A valine on a helix of this gammaproteobacterial acyl carrier protein lay at the centre of the nanobody's site, with isoleucines and aspartates on either side.

Target sequence: MTSIQNQIEELLGTFWDEREIAIASDPTSINDLGAPMDSLTACEAMIDIDVIVGKKVPVEVVIRNGGYESRDQFIQQVTEGVLTYLGKGNE

Starting nanobody: QVQLVESGGGLVRPGGSLRLSCAASGSTSGISAMGWYRQAPGKQRELVARILRRGLIIYADSVKGRFTISRDNAKNAVYLQMNSLKPEDTAVYYCNAINALLGLEEYWGQGTQVTVSS

Structure prediction before any mutation:
């Protein structure tokens, strides 16, 4: 069974890549702050994260205000936030 | 309320194939994941395969390369293609669905028997 961390990271990468395609198809969909992944959009990933981890993870604990500027930042920071909430890691 | 109905189980020889189907009906709009679990006599139910609404697929290590999960969103159905079946795959297979919008509410089918024997 793929680890919980790997499942989270793979889901977030897919989510980012889908957003990147959406921006390329309709550039007006980028938020007013210029961030590729705004916080409201990022909260949708938590629906899938909850399935992966088997419990509700509060979005306000994990999702940063202002959104995310890069794929690596999104994946790293959200994964770290989820694992920290679950009590599983220092990362 | 969601109802799940499995089909496609049966008796097959080792090395054979079966295809399981699961159709969801009822309040299906919030389903976030669907998948298959199995339970052999005297054992705990274990995850076999799951597909999330965004396409992430998870397999148990014991079935990787032999089983393929797929989904038809228009029909709210999920399928499990089981190839190269082994006697240890013998179990009741259950369809499972999760609605993450309703607090991770889970739904289960009644199960379909798969028997792999000479």
């Amino acid at each position: 069974m793929t680890s919980i961390q790997n499942q989270i990271e793979e889901l977030l990468g897919t989510f980012w890549d889908e957003r990147e395609i959406a921006i390329a198809s309709d550039p007006t969909s980028i938020n007013d702050l210029g961030a590729p992944m705004d916080s409201l959009t990022a909260c949708e990933a938590m629906i899938d994260i909850d399935v992966i981890v088997g419990k509700k993870v509060p979005v306000e604990v994990v999702i940063r205000n202002g959104g995310y500027e890069s794929r690596d930042q999104f994946i790293q920071q959200v994964t770290e936030g989820v694992l920290t909430y679950l009590g599983k890691g220092n990362e | 309320q969601v109802q799940l109905v499995e089909s496609g189980g049966g008796l097959v020889r080792p090395g054979g194939s079966l295809r399981l189907s699961c159709a969801a009906s009822g309040s299906t709009s919030g389903i976030s994941a669907m998948g298959w679990y199995r339970q052999a006599p005297g054992k705990q139910r274990e995850l076999v395969a799951r597909i999330l609404r965004r396409g992430l697929i998870i397999y148990a290590d014991s079935v990787k390369g032999r089983f393929t999960i797929s989904r038809d969103n228009a029909k709210n159905a999920v399928y499990l293609q089981m190839n190269s079946l082994k006697p240890e795959d013998t179990a009741v297979y259950y369809c499972n669905a999760i609605n993450a919008l309703l607090g991770l509410e889970e739904y289960w089918g009644q199960g379909t028997q798969v028997t792999v024997s000479s």

All structures and changes in binding described here were computed, and none was measured. Residues are numbered sequentially along each chain, without an antibody scheme.

That valine, target V51, was initially touched by binder L52 in CDR2 and by I98 and L104 in CDR3. CDR2 also reached across target D48 to a second helix bearing Q7, E10, L11 and F15. The starting design served as the running best until a variant surpassed it.

The first variant combined Y59D and L104I. Binder Y59 grazed target M1, while L104 lay against target D50, V51, G54 and K55. Predicted binding was essentially unchanged, and the starting design was kept. D59 remained peripheral, and I104 retained only D50 and K55. A new hydrogen bond from the binder's A100 backbone to target K56 may have offset the lost packing.

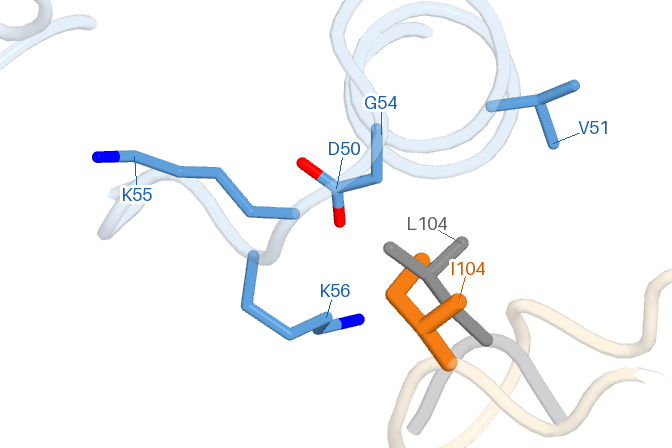
L104I beside target D50, V51, G54, K55 and K56, with the old side chain gray, the new one orange and the target blue. Throughout, dashed lines are the polar contacts of just the one model drawn; the text goes by what most predictions agree on, which may be fewer bonds.

R53L and L56I altered two CDR2 contacts: R53 formed a salt bridge with target D48, and L56 rested on target E10 and I52. The variant came out behind in the prediction, with no reliable pose. Either the lost charge or the reshaped side chain at 56 could have been responsible.

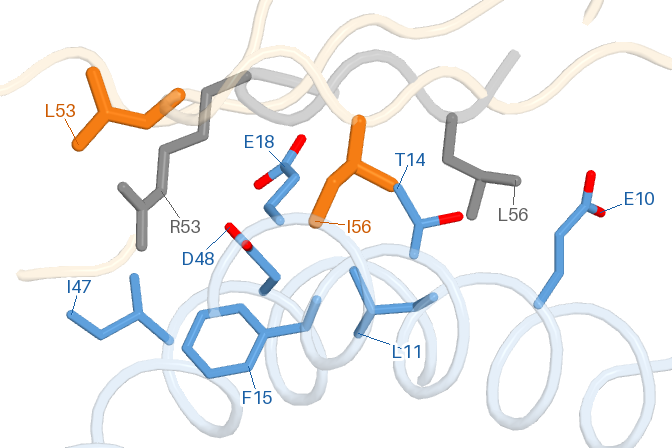
R53L and L56I near target E10, L11, T14, F15, I47 and D48.

R54Y replaced an arginine that packed against target L11, F15 and D48 and formed salt bridges with E18, E44 and D48. This variant was a better predicted binder and became the running best. Y54 contacted target F15, E44 and D48, and its backbone hydrogen-bonded to D48. Binder A33 and R50 now reached V51, and L52 reached D48, although R53 lost its salt bridge. Closer seating on the helix apparently outweighed the lost ion pairs.

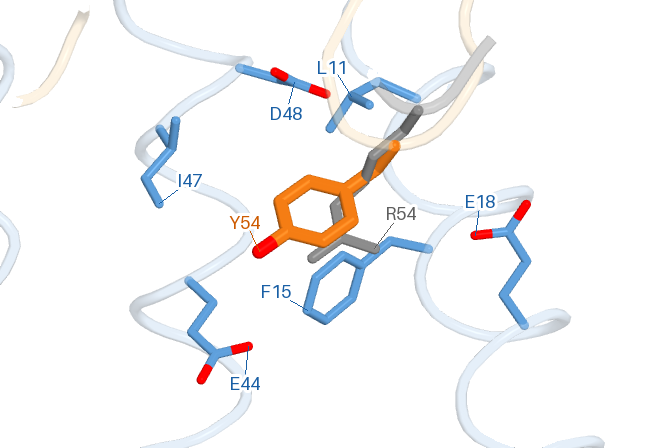
R54Y among target L11, F15, E18, E44, I47 and D48.

Y54E then exchanged that tyrosine, with its contacts to target F15, E44 and D48, and L102I changed a CDR3 residue that had no steady partner. Predicted binding was stronger, and both mutations were carried forward. E54 packed on target L11 and F15, kept the backbone bond to D48 and formed a salt bridge with R19, despite lying near the like charges of E18 and D48. The I102 backbone bonded to target K56. Either new link could have helped, as the mutations were not tested separately.

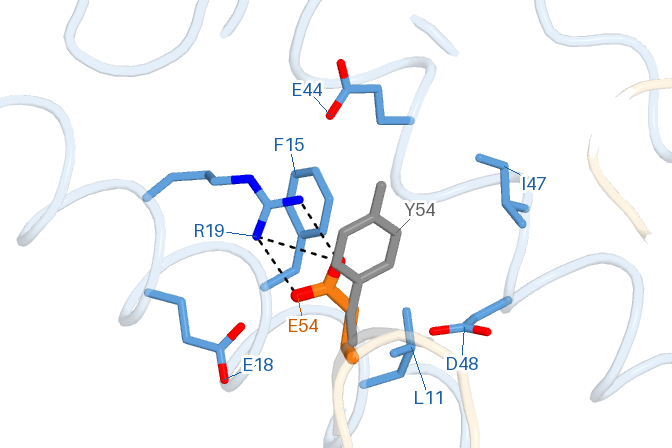
Y54E among target L11, F15, E18, R19, E44 and D48.

G103N and L104Q placed amides in CDR3, where G103 skimmed target K56 and L104 covered D50, V51, G54 and K55. The pair was far inferior by the score and could not be placed with confidence. Loss of the glycine's flexibility or of the leucine's nonpolar surface may have unsettled the loop.

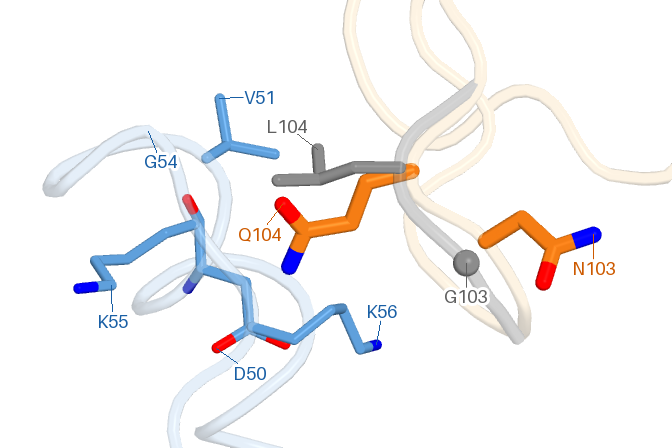
G103N and L104Q laid onto the earlier pose, beside target D50, V51, G54, K55 and K56.

G103T changed only the glycine, whose sole contact was that light touch on target K56. Predicted binding was much weaker. T103 still hardly met K56, but in CDR2 the backbones of R53 and E54 both lost their hydrogen bonds to target D48, while R53 regained its salt bridge. A branched residue may have distorted the CDR3 turn and shifted the whole binder.

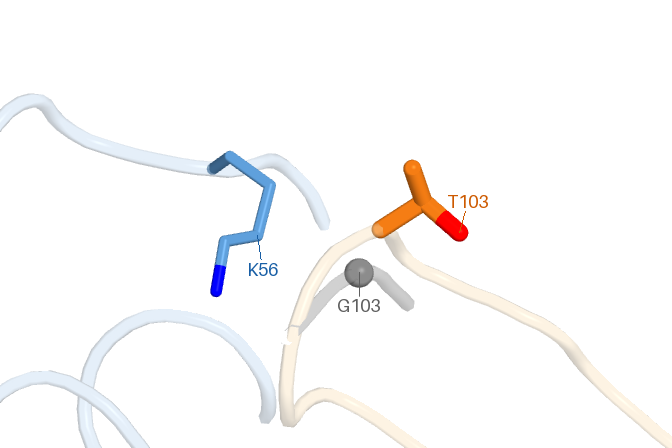
G103T next to target K56.

R53V shortened a residue that by then packed on target I47, bonded to D48 through its backbone and sat near the like charge of R19. The variant fell far behind in the prediction, and its pose was uncertain. Any relief of repulsion seemed insufficient, perhaps because valine, branched next to the backbone, disturbed the bond to D48.

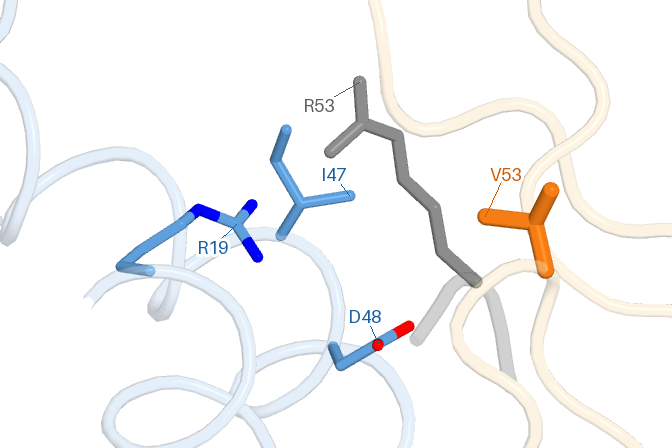
R53V laid onto the earlier pose, near target R19, I47 and D48.

L52F enlarged the leucine seated on target D48, V51 and I52. The result was a much poorer predicted binder. F52 touched the same three residues, but binder A33 left V51, E54 left L11, and R53 lost its backbone bond to D48. The ring probably propped its neighbours away from the target.

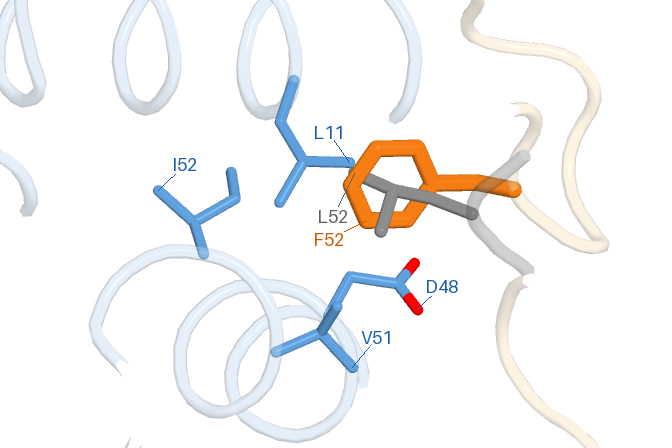
L52F against target L11, D48, V51 and I52.

R50S and L56Y were introduced together, replacing an arginine that leaned on target V51 and a leucine that lay on E10 and L11. By the score this variant was far inferior, and no dependable pose emerged. Serine was probably too short to reach V51 and tyrosine may have crowded the second helix, but their effects could not be separated.

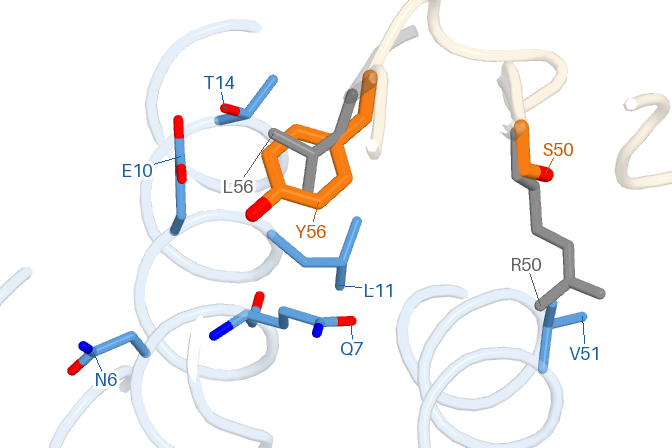
R50S and L56Y laid onto the earlier pose, near target Q7, E10, L11, T14 and V51.

A33V added two methyl groups to the CDR1 alanine touching target V51. Predicted binding weakened sharply, and the model found no convincing placement. The gap beside V51 seemed to have room for little more than alanine.

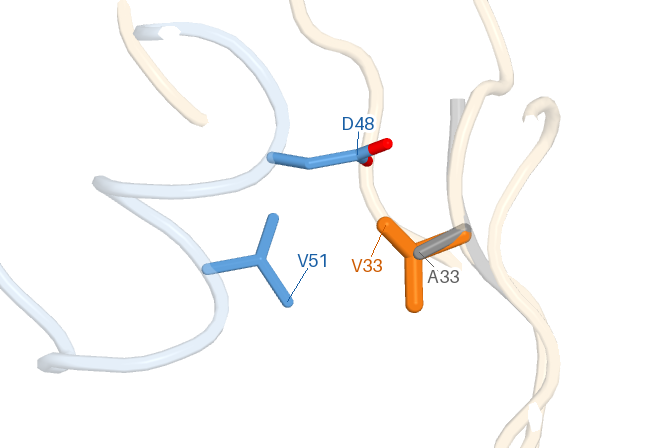
A33V laid onto the earlier pose, beside target D48 and V51.

R53H substituted histidine for the arginine that contacted target I47 and D48 and lay close to R19. It came out about level in the prediction, so arginine was retained. H53 preserved both the I47 packing and the backbone bond to D48, without the like-charge pairing. Binder L104 gained a contact with target K56 as A100 lost its bond there. A full positive charge thus appeared dispensable at 53 when the two main contacts survived.

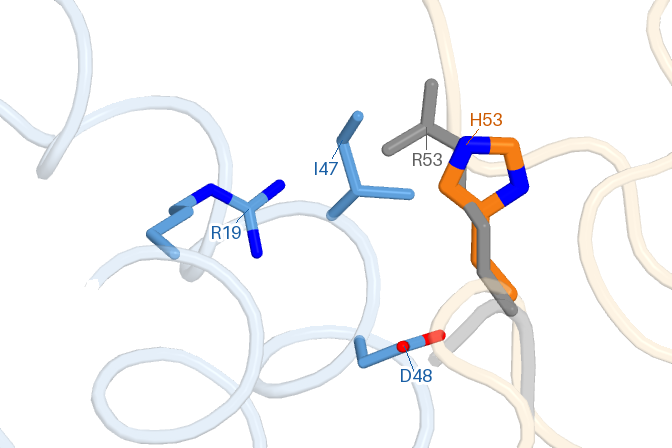
R53H near target R19, I47 and D48.

L52F was next paired with A100M. L52 sat on target D48, V51 and I52, while A100 packed on I47 and bonded to K56 through its backbone. The combination was a far poorer predicted binder, lacking a trustworthy pose. Since L52F alone had cost heavily, little could be inferred about the methionine beyond its failure to compensate.

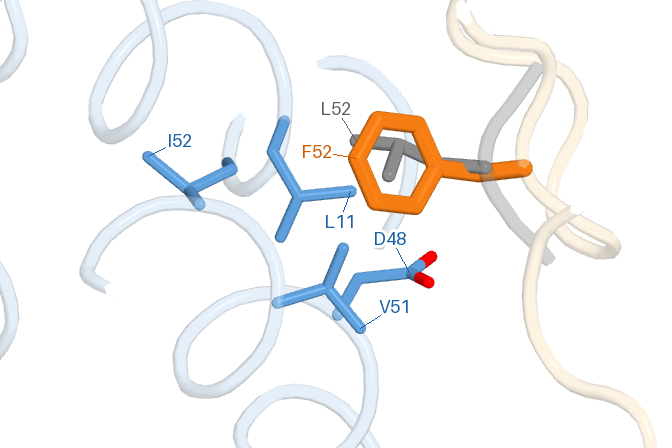
L52F laid onto the earlier pose, against target L11, D48, V51 and I52.

I58F and Y59A changed adjacent residues, of which I58 touched target Q7 and Y59 brushed M1. The prediction put this variant well behind the running best. F58 added a contact with target I52 and R53 regained its salt bridge, but binder L52 lost V51 and I52, and R53 lost I47. The ring may have displaced L52 from the central patch, although a contribution from Y59A was not excluded.

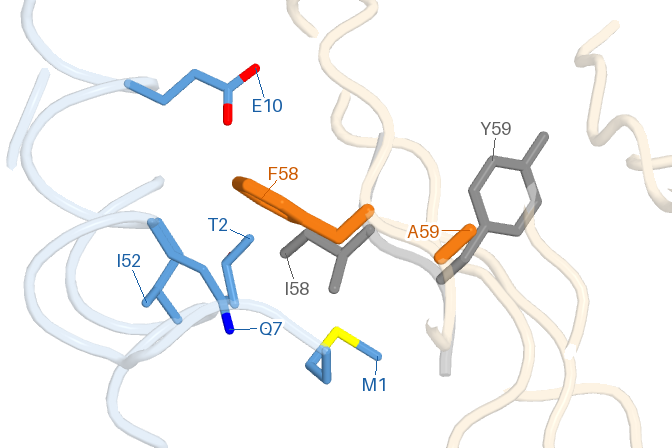
I58F and Y59A near target M1, T2, Q7, E10 and I52.

L56W put the largest side chain in place of the leucine on target E10 and L11. Predicted binding was far weaker, with no well-defined pose. As with the earlier tyrosine, an aromatic ring may have been too bulky against this helix.

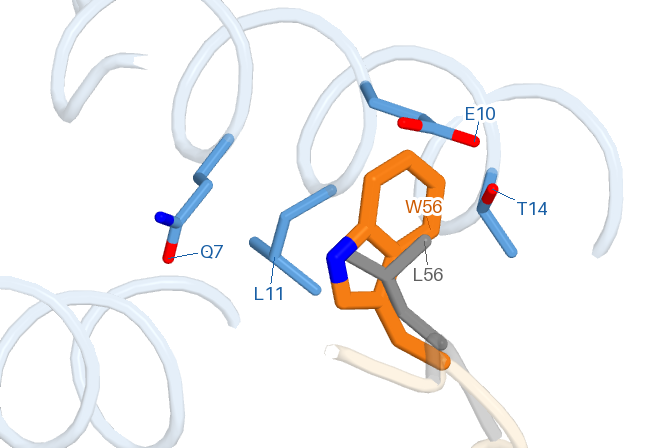
L56W laid onto the earlier pose, near target Q7, E10, L11 and T14.

E54K and A100Y replaced the glutamate that paired with target R19 and packed on L11 and F15, and the alanine contacting I47 and K56. This variant scored as markedly inferior, and its placement was unreliable. Lysine would forfeit the R19 salt bridge and tyrosine might crowd I47, but neither was isolated.

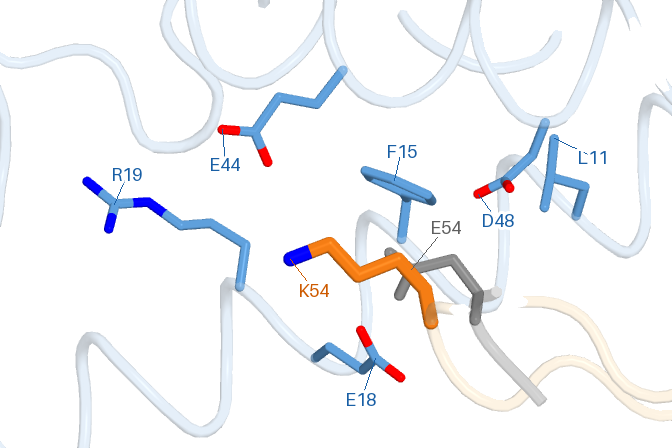
E54K among target L11, F15, E18, R19, E44 and D48.

L56I, now alone, moved the branch point of the side chain lying on target E10 and L11. It proved a much poorer predicted binder. I56 shifted to target L11 and T14, binder E54 lost F15, and both R53 and E54 lost their backbone bonds to D48. Leucine's shape, beyond its hydrophobicity, seemed to hold CDR2 in register.

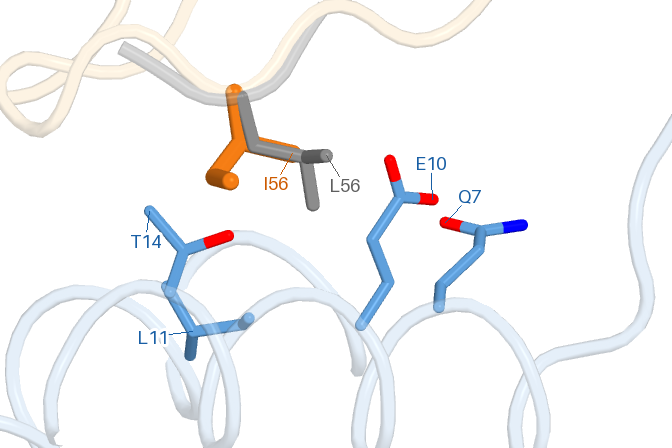
L56I near target Q7, E10, L11 and T14.

A33H was combined with L104I, changing the alanine on target V51 and the leucine spanning D50, V51, G54 and K55. The variant came out far behind in the prediction and yielded no credible pose. L104I had been tolerated in the first variant, albeit in another background, so crowding by histidine at 33 was the likelier cause.

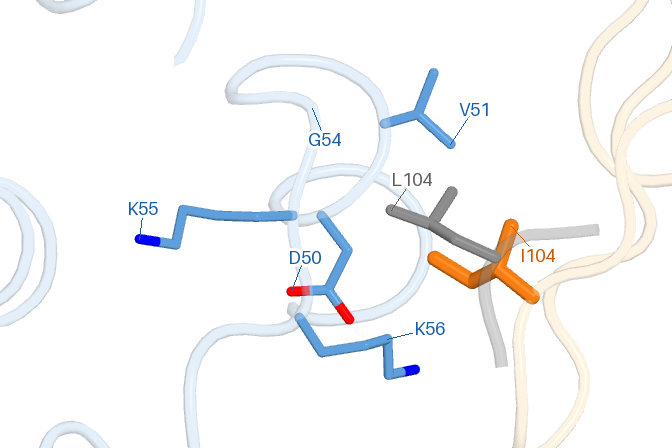
L104I laid onto the earlier pose, beside target D50, V51, G54, K55 and K56.

M34R altered a CDR1 methionine with no steady target contact. The variant was superior by the score and became the running best. R34 did not engage the target either. Binder L104 gained target K56, E54 no longer lay close to the charge of D48, and D61 lost its packing on M1. These small shifts did not clearly explain the gain, which was presumably indirect. Residue 34 usually points into an antibody domain's core, so the effect of arginine on folding would merit checking.

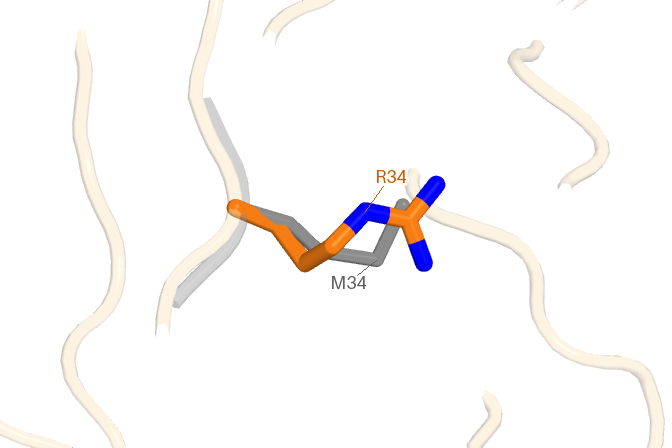
M34R, with no target residue close enough to be drawn.

The best design overall carried M34R, R54E and L102I. It had a confidently modelled interface and was a far better predicted binder than the starting nanobody.

Final sequence: QVQLVESGGGLVRPGGSLRLSCAASGSTSGISARGWYRQAPGKQRELVARILREGLIIYADSVKGRFTISRDNAKNAVYLQMNSLKPEDTAVYYCNAINALIGLEEYWGQGTQVTVSS

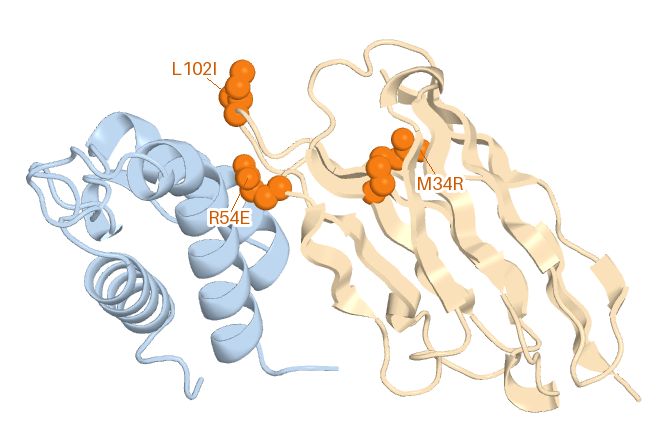
The final complex, with the target pale blue, the binder pale orange and the side chains that differ from the start as orange spheres.

The predictions favored a close fit around target V51, I47 and I52, supplied by binder A33, R50, L52, I98, A100, L101 and L104. Alanine suited position 33, and leucine suited both 52 and, against target E10 and L11, 56. Backbone hydrogen bonds from 53 and 54 to target D48 appeared more valuable than salt bridges to it. Arginine or histidine served at 53, and the best design used glutamate at 54 to pack on L11 and F15 and pair with R19. In CDR3, the backbones of 100, 102 and 103 bonded to target K56, with glycine preferred at 103. The predictions argued against added bulk at 33, 52 or 56, and against branching next to the backbone at 53, 56 or 103.